Fitting an antibody to a DUF6922 domain

How does an antibody hold a surface that is both oily and charged? The target, a DUF6922 domain-containing protein from Bacteroidota, posed that problem: its site mixed aromatic and aliphatic side chains with several acids and an arginine, mostly on helices. Everything I say about structure and binding comes from computation, and none of it was measured.

The target's sequence was: MKLTKFSNHLFWDVNRDQLDLEKDKSFIIHRVLTYGLWQDWLLIRDYFGVDDIAQTAMKFKELDSKSLAFISAVSETDVHKFRCYITKQSVPKHWNF

The starting antibody Fv was: VH: QVQLQESGPGLVKPSQTLSLTCTVSGYSITSGGAWNWIRQHPGKGLEWIGYIYYSGSTSYNPSLKSRVTISRDTSKNQFSLKLSSVTAADTAVYYCARIEALGDYWGQGTLVTVSS VL: DVVMTQSPLSLPVTLGQPASISCRSSQSVPTFGGIAELEWFQQRPGQSPRLLIYGTSYRASGVPDRFSGSGSGTDFTLKISRVEAEDVGVYYCYQRRPGYQTFGQGTKLEIK

Here is the predicted structure of the unmutated complex.
């Protein structure tokens, strides 16, 4: 799978030519879960597999509530196994849209 | 162009192990994706047997799990199915496949008959 | 285990007429962004299966627009607006789950 297949908006702040699917796996998965379109999800789902994505996401310090709920549901992994669930802090209400 | 091709014996005796190999060309089996085995009994529908991911991680149909092993040889770009303790009920056309939403590839299928 | 149940199992159709195939999942199909990950495969006589519809309603590359998919939750439908001779074959719904995948029983479409 080539990184050029991902939506352009996912990597707005980095040099896409320097990204590597294996070395930057955690970064890429986090971006797709947070900002990805459905086609971007299909790319990582088909490449890595749901179980591998979930294992990676369990280690994230931060992940928004929607993305957490999604990966927890699709992988059938209890939300409290996720690091970000345990350490989640209240977010100011104007940031919870 | 990605191509998948099944190979192995077309006849297997009851209680033996069915062994098939899928040779993949035009794409490395370690470059991502899930590599599937699927079978189709005579006059019946498709049954997913299991897959091996590019990482080597495997998953199997719960109804077959006790008898199935899927493995790979990355140096030959091949992945293989072993189904132990076969009976006549395991007679089917066996497919290897890569099923992705943005592109699917199937072998042509190989008939395996389980008979004395 | 999730069971996928198709109806009808046999579907004789007159050329040029519409066809409709139902698929029911024993459990709700997982979604991403409101899109259920439910797929349809077509298998023409003597051929390997091919992907027809993904994400409930998205046509795979090269699939004519007379094919459409819809549904949500546990109930999904494949429709062919005007059946052509090349549409003869068996149609399967398919679902990915964590750790396993499953097909419906298949629906055999034939020309009357």
């Amino acid at each position: 799978m080539k990184l050029t297949k991902f939506s352009n908006h996912l990597f707005w702040d980095v040099n896409r030519d320097q990204l590597d699917l294996e070395k930057d796996k955690s970064f890429i998965i986090h971006r797709v879960l947070t900002y990805g379109l459905w086609q971007d999800w299909l790319l990582i789902r088909d490449y890595f597999g749901v179980d591998d994505i979930a294992q990676t996401a369990m280690k994230f310090k931060e992940l928004d509530s929607k993305s957490l709920a999604f990966i927890s549901a699709v992988s059938e992994t209890d939300v409290h196994k996720f690091r970000c669930y345990i350490t989640k802090q209240s977010v100011p209400k104007h940031w919870n849209f | 162009q990605v191509q998948l091709q099944e190979s192995g014996p077309g006849l297997v005796k009851p209680s033996q192990t069915l062994s098939l190999t899928c040779t993949v060309s035009g794409y490395s089996i370690t470059s991502g994706g899930a590599w599937n085995w699927i079978r189709q009994h005579p006059g019946k529908g498709l049954e997913w047997i299991g897959y091996i991911y590019y990482s080597g991680s495997t998953s199997y149909n719960p109804s077959l799990k006790s008898r199935v092993t899927i493995s790979r040889d990355t140096s030959k770009n091949q992945f293989s199915l072993k189904l132990s303790s076969v009976t006549a009920a395991d007679t089917a056309v066996y497919y290897c496949a890569r099923i992705e939403a943005l592109g699917d590839y199937w072998g042509q299928g190989t008939l395996v008959t389980v008979s004395s | 285990d999730v069971v996928m149940t198709q109806s009808p199992l046999s579907l004789p159709v007159t050329l040029g007429q519409p066809a409709s195939i139902s698929c029911r999942s024993s459990q709700s199909v997982p979604t991403f962004g409101g899109i259920a990950e439910l797929e349809w495969f077509q298998q023409r006589p003597g051929q390997s299966p091919r992907l027809l519809i993904y994400g409930t309603s998205y046509r795979a590359s090269g699939v004519p627009d007379r094919f459409s998919g819809s549904g949500s939750g546990t109930d999904f439908t494949l429709k062919i607006s005007r059946v052509e001779a090349e549409d003869v074959g068996v149609y399967y719904c398919y679902q990915r789950r964590p750790g396993y995948q499953t097909f419906g029983q298949g629906t055999k479409l034939e020309i009357k």

Numbering runs sequentially along each chain. Antibody residues are marked VH or VL, and unmarked residues are the target's. Each mutant was made from, and compared with, the best design up to that point, which I call the working design.

We began with VH E100→D and VL T31→A. The glutamate, in CDR-H3, lay against the like-charged D46, while the threonine, in CDR-L1, only grazed F70. Predicted affinity rose, and both mutations were kept. The new residues had the same neighbours, and VH Y53 lost touch with F48. A shorter acid may have eased the repulsion, but the contacts offered no clear explanation.

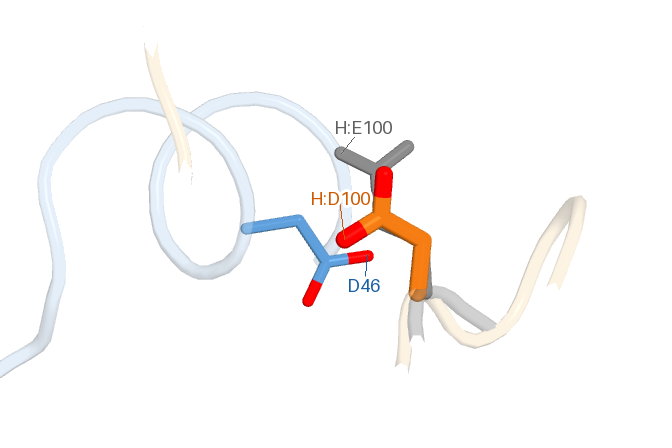
VH E100→D beside D46, with the old side chain gray, the new one orange and the target blue. Only one of the repeated predictions is pictured each time, with dashes for its possible hydrogen bonds; only those that persist from model to model count as bonds in the text.

Next came VL Y100→S, at a CDR-L3 tyrosine with no lasting hold on the target. This raised predicted affinity, and the serine stayed. It hydrogen-bonded to E76, while VH Y53 reached D51 and VL P30 met A73. The small hydroxyl side chain probably fitted where the bulky ring could not, letting the interface resettle.

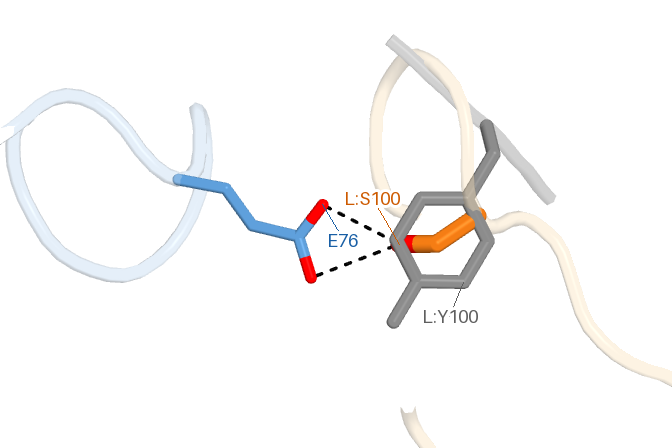
VL Y100→S near E76, with the old binder laid onto the new pose.

VL F32→V and VL I35→D then went in together. The phenylalanine nestled among L33, G36, L37, W38, W41 and F70, and the isoleucine rested on W38. Predicted affinity fell sharply, and the complex could no longer be modelled reliably. Shrinking a ring and adding a charge could each have spoiled this hydrophobic patch.

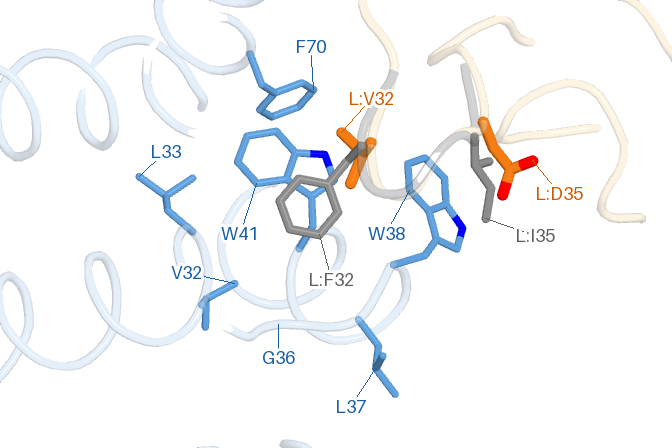
VL F32→V and VL I35→D laid onto the earlier pose, near L33, L37, W38, W41 and F70.

VL R96→E reversed a charge in CDR-L3, where the arginine lay against another arginine, R45. The result was a large fall in predicted affinity, with no trustworthy binding pose. An apparent repulsion is evidently not always worth removing. VL E37 and VL E39 already paired with R45, and D46 was nearby, so another acid may have overloaded the area with negative charge.

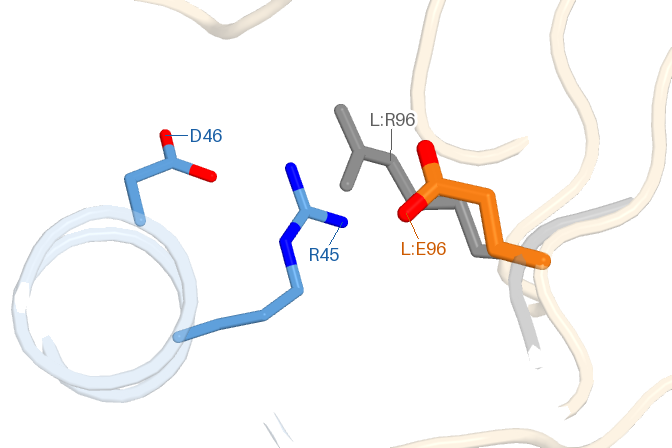
VL R96→E laid onto the earlier pose, near R45 and D46.

In CDR-H2, VH Y53→W replaced a tyrosine that touched G49 and D51 and hydrogen-bonded to the D51 backbone. Predicted affinity held about level, so the tyrosine remained. Tryptophan spread across D46, Y47, F48 and G49, but the hydrogen bond went, as did the contacts of VL P30 with A73 and VL P98 with D51. Gains and losses seemed to cancel.

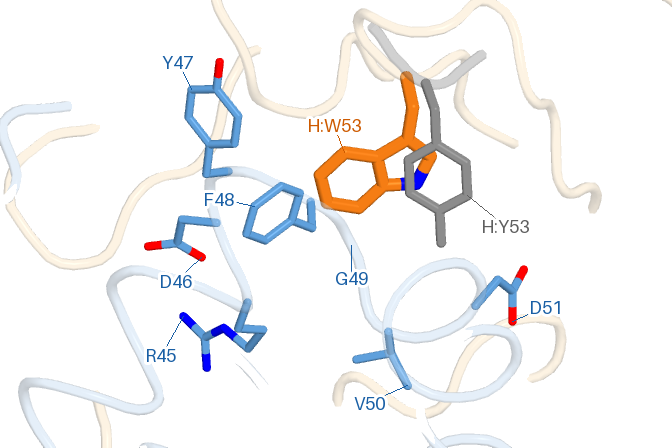
VH Y53→W beside the stretch from R45 to D51.

What about VL E37→L? This CDR-L1 glutamate leaned on W38 and W41, hydrogen-bonded to W41 and formed a salt bridge with R45. Predicted affinity dropped steeply, and no dependable pose emerged. Leucine can cover aromatic rings, but it cannot accept a hydrogen bond or balance an arginine, which probably mattered more.

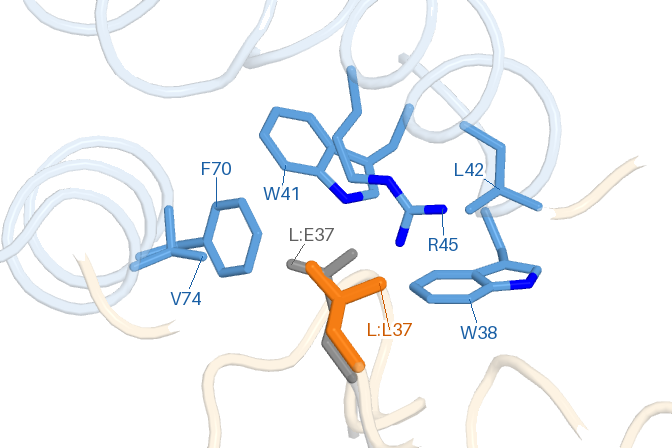
VL E37→L laid onto the earlier pose, near W38, W41 and R45.

The next mutant combined VH Y53→Q with VL P98→G. The tyrosine still met G49 and D51, and the CDR-L3 proline sat against V50, D51 and S75. Up went predicted affinity, and both entered the working design. Glutamine only brushed F48, G49 and D52, while glycine made a backbone-to-backbone hydrogen bond with V74. Replacing proline frees the backbone and supplies an amide hydrogen, a plausible benefit, though neither mutation was tested alone.

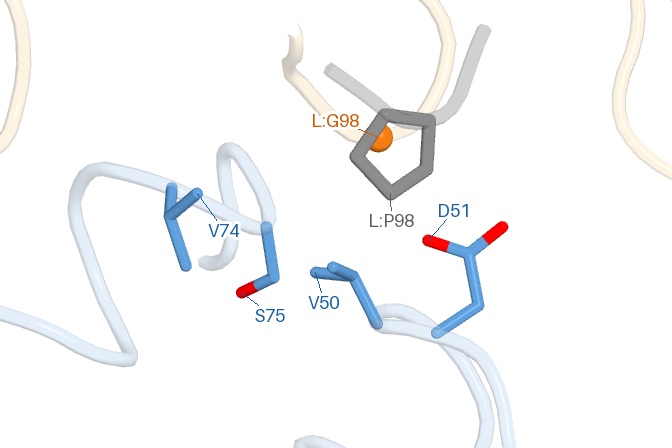
VL P98→G near V50, D51, V74 and S75.

VH S59→K changed a CDR-H2 serine that scarcely reached D51. Predicted affinity rose, and the lysine was carried forward. It lay along D51 and formed a salt bridge, while VL R97 picked up A73. Its length and positive charge most likely let it engage an acid that serine had left largely unused.

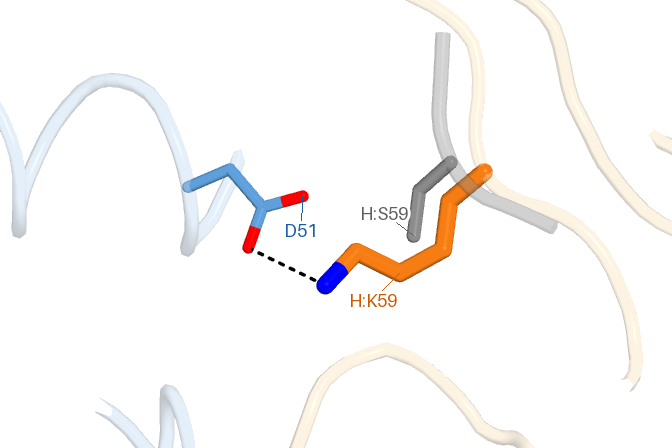
VH S59→K beside D51.

Then came VH D100→Y, VL Y54→W and VL R96→Y. The aspartate adjoined D46, the framework tyrosine touched L42, and the arginine flanked R45. Together they brought a large fall in predicted affinity. VH Y100 stayed against D46, VL W54 covered W38 and L42, and VL Y96 met V50 instead of R45, while VL Y58 lost W38. The rings may have crowded the interface, or VL R96 may again have been missed.

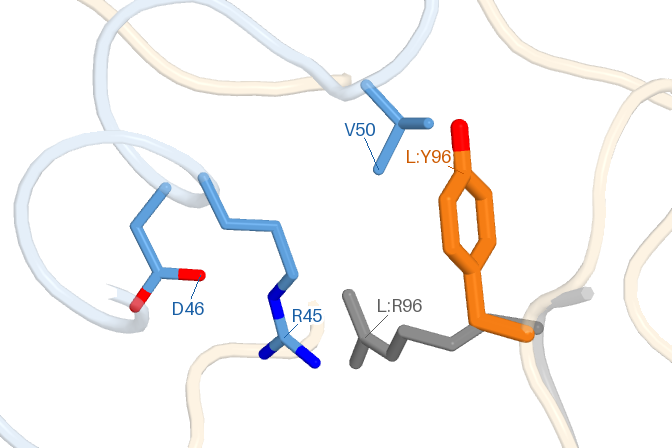
VL R96→Y near R45, D46 and V50.

VH K59→S was paired with VH L102→Y, changing the lysine that bridged to D51 and a CDR-H3 leucine with no stable target contact. Predicted affinity fell. Serine hardly touched D51, and tyrosine merely skimmed Q39 and L42. Hydrogen bonds from VH Y51 to D51 and VL S100 to E76 appeared, but apparently did not repay the lost salt bridge.

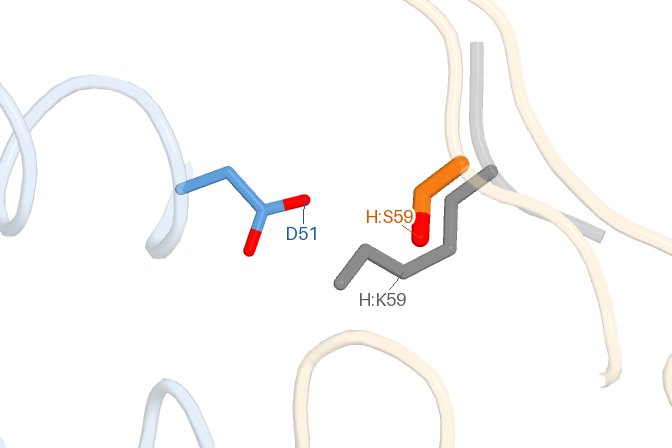
VH K59→S beside D51.

We turn to VH Q53→W with VL G99→K. The glutamine lightly touched F48, G49 and V50, and the CDR-L3 glycine grazed V74. Here predicted affinity declined. Tryptophan again covered D46 through G49, but lysine barely reached S75 and E76. VL Y54 gained W38, while VL E37 lost it and VL R97 lost A73, so shifts elsewhere may have outweighed the added packing.

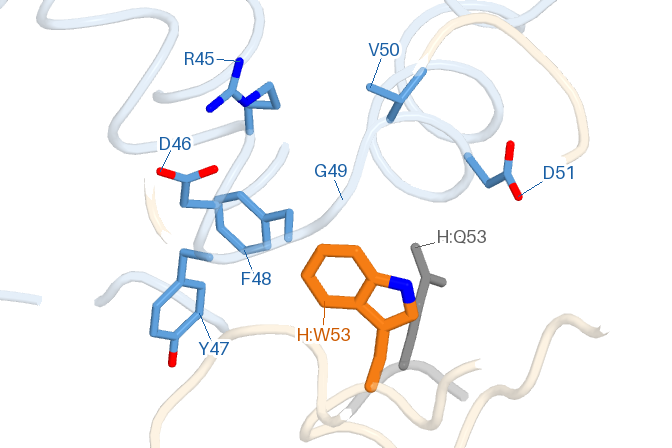
VH Q53→W beside the stretch from R45 to D51.

VH R98→Y and VL I35→R altered a CDR-H3 arginine at the fringe of D46 and the isoleucine on W38. Predicted affinity fell a long way. The new residues kept the same partners, so the contacts did not explain it. Possibly VH R98 supported its loop or offset nearby acids, or a charge was unwelcome beside W38.

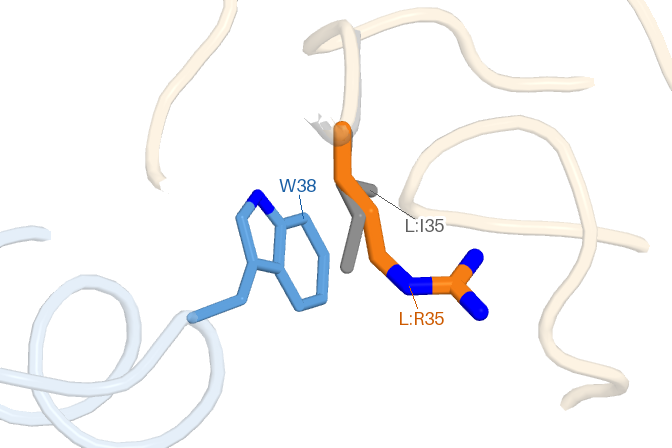
VL I35→R beside W38.

Another mutant carried VL A31→V, VL E37→Y and VL R97→S. The alanine brushed F70, the glutamate held W38, W41 and R45, and the arginine touched A73 and formed a salt bridge with E76. Predicted affinity plunged, leaving no credible pose. Losing VL E37 was a likely cause, given the leucine result, although the other mutations may have contributed.

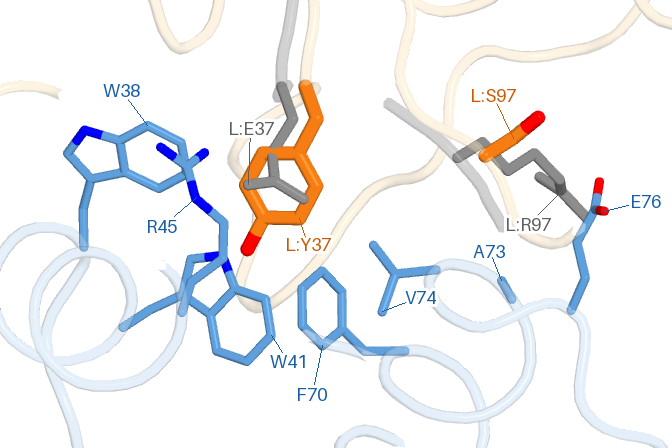
VL E37→Y and VL R97→S laid onto the earlier pose, near W38, W41, R45, A73 and E76.

VL G99→K was then tried alone, at the glycine that grazed V74. Predicted affinity was essentially unchanged, and the glycine stayed. The new residue hydrogen-bonded to E76 through its backbone, without a salt bridge, and VL R97 lost A73. Lysine by itself therefore did not account for the earlier decline alongside VH Q53→W.

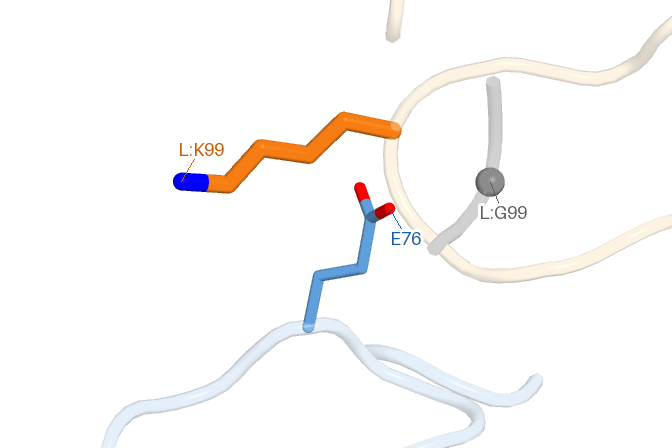
VL G99→K beside E76.

Next were VH A34→G, VH Q53→W and VH L102→Y. Neither the CDR-H1 alanine nor the leucine had a regular partner on the target, and the glutamine skimmed F48, G49 and V50. Predicted affinity rose, and all three were adopted. Glycine just reached D46, tryptophan covered D46 through G49, and tyrosine settled on L42. Hydrogen bonds formed from VH Y51 to D51, VH K59 to the S75 backbone and VL S100 to E76, although VH G33 lost its bond to D46. Both rings had appeared before without a gain, so their value probably depended on context, perhaps on room made by the glycine.

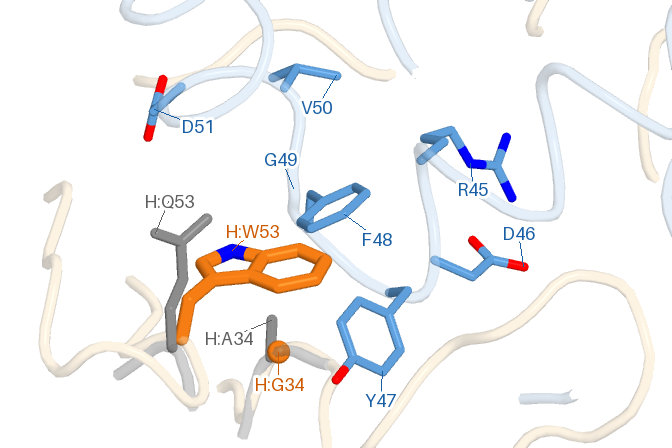
VH Q53→W and VH A34→G beside the stretch from R45 to D51.

VL Y58→W enlarged a CDR-L2 ring resting on W38. Predicted affinity hardly moved, and the mutation was not kept. Tryptophan touched both W38 and Q39, while VH K59 lost its bond to S75. Either ring seemed adequate here.

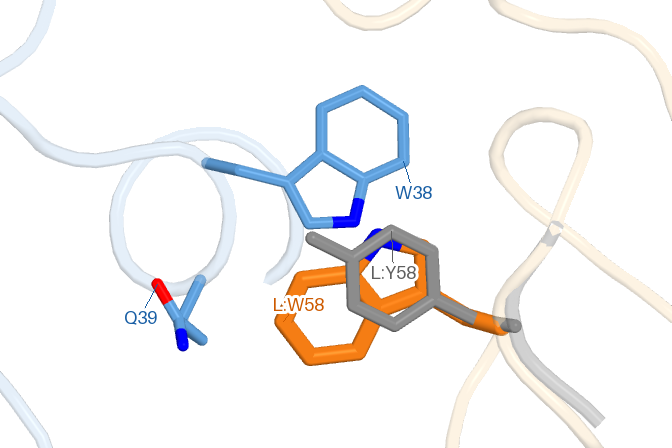
VL Y58→W near W38 and Q39.

VH G33→H came with VL R97→G. The CDR-H1 glycine shared a backbone hydrogen bond with Y47, and the arginine by now simply lay against E76. With predicted affinity about the same, the working design stood. Histidine kept that bond, added one to the D46 backbone and pressed on D46 and Y47. The new glycine only grazed V74, and VH K59 lost its bond to S75, so the changes may have offset one another.

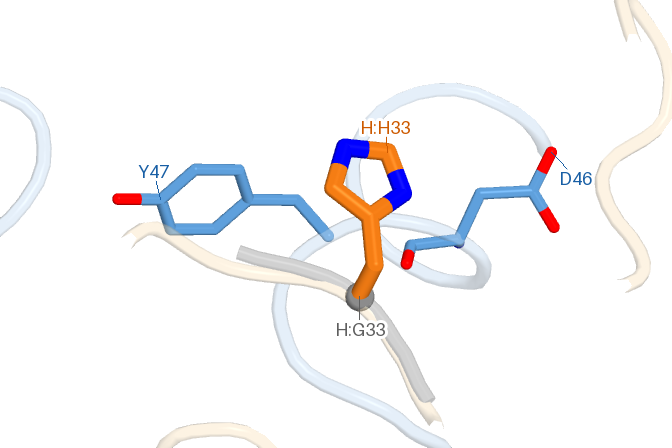
VH G33→H near D46 and Y47.

VH W53→N and VL I35→Y changed the tryptophan spanning D46 through G49 and the isoleucine on W38. Predicted affinity went down. Asparagine made only a hydrogen bond to the F48 backbone, and tyrosine stayed on W38. VL E37 gained packing against R45, while VH K59 lost its bond to S75. Giving up the broad ring may have been costly in this setting, but the tyrosine could share the blame.

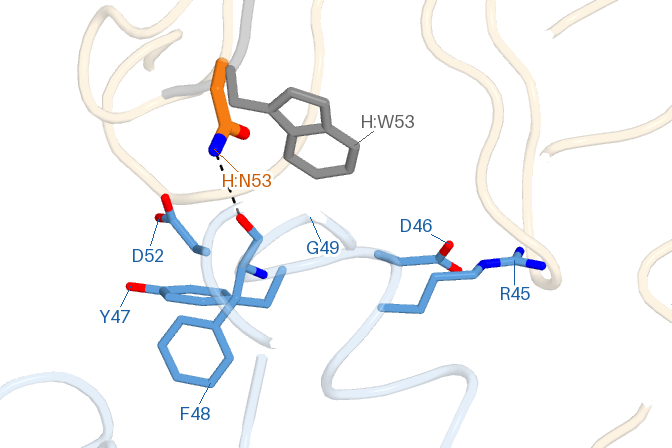
VH W53→N near D46, Y47, F48 and G49.

The best design overall was thus the one that gained VH A34→G, VH Q53→W and VH L102→Y. It also carried VH K59, VH D100, VL A31, VL G98 and VL S100. Its predicted affinity was far above the starting antibody's, and its interface was modelled with confidence.

Its sequence was: VH: QVQLQESGPGLVKPSQTLSLTCTVSGYSITSGGGWNWIRQHPGKGLEWIGYIWYSGSTKYNPSLKSRVTISRDTSKNQFSLKLSSVTAADTAVYYCARIDAYGDYWGQGTLVTVSS VL: DVVMTQSPLSLPVTLGQPASISCRSSQSVPAFGGIAELEWFQQRPGQSPRLLIYGTSYRASGVPDRFSGSGSGTDFTLKISRVEAEDVGVYYCYQRRGGSQTFGQGTKLEIK

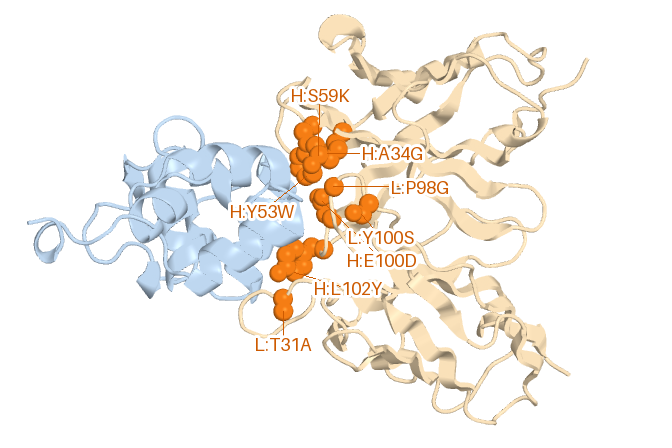
The whole final complex, with the target pale blue, the binder pale orange and side chains that differ from the start as orange spheres.

So what did this target want? The predictions favored hydrophobic cover for the patch around W38, W41 and F70, supplied by phenylalanine at VL 32, isoleucine at VL 35 and an aromatic ring at VL 58. They favored glutamate at VL 37 to engage W41 and R45, alongside the untested VL E39, and arginine at VL 96 despite its like-charged neighbour. The acids were best served by lysine at VH 59 for D51 and a small serine at VL 100 near E76. With support only from combined mutations, they also favored tryptophan at VH 53 over D46 through G49, tyrosine at VH 102 on L42, aspartate at VH 100, and glycine at VH 34 and VL 98.

The predictions argued against removing the acid at VL 37 or placing one at VL 96, and, less directly, against shrinking VL F32 or putting a charge at VL 35. Nor did they reward bulk for its own sake: larger rings raised predicted affinity only in the right company.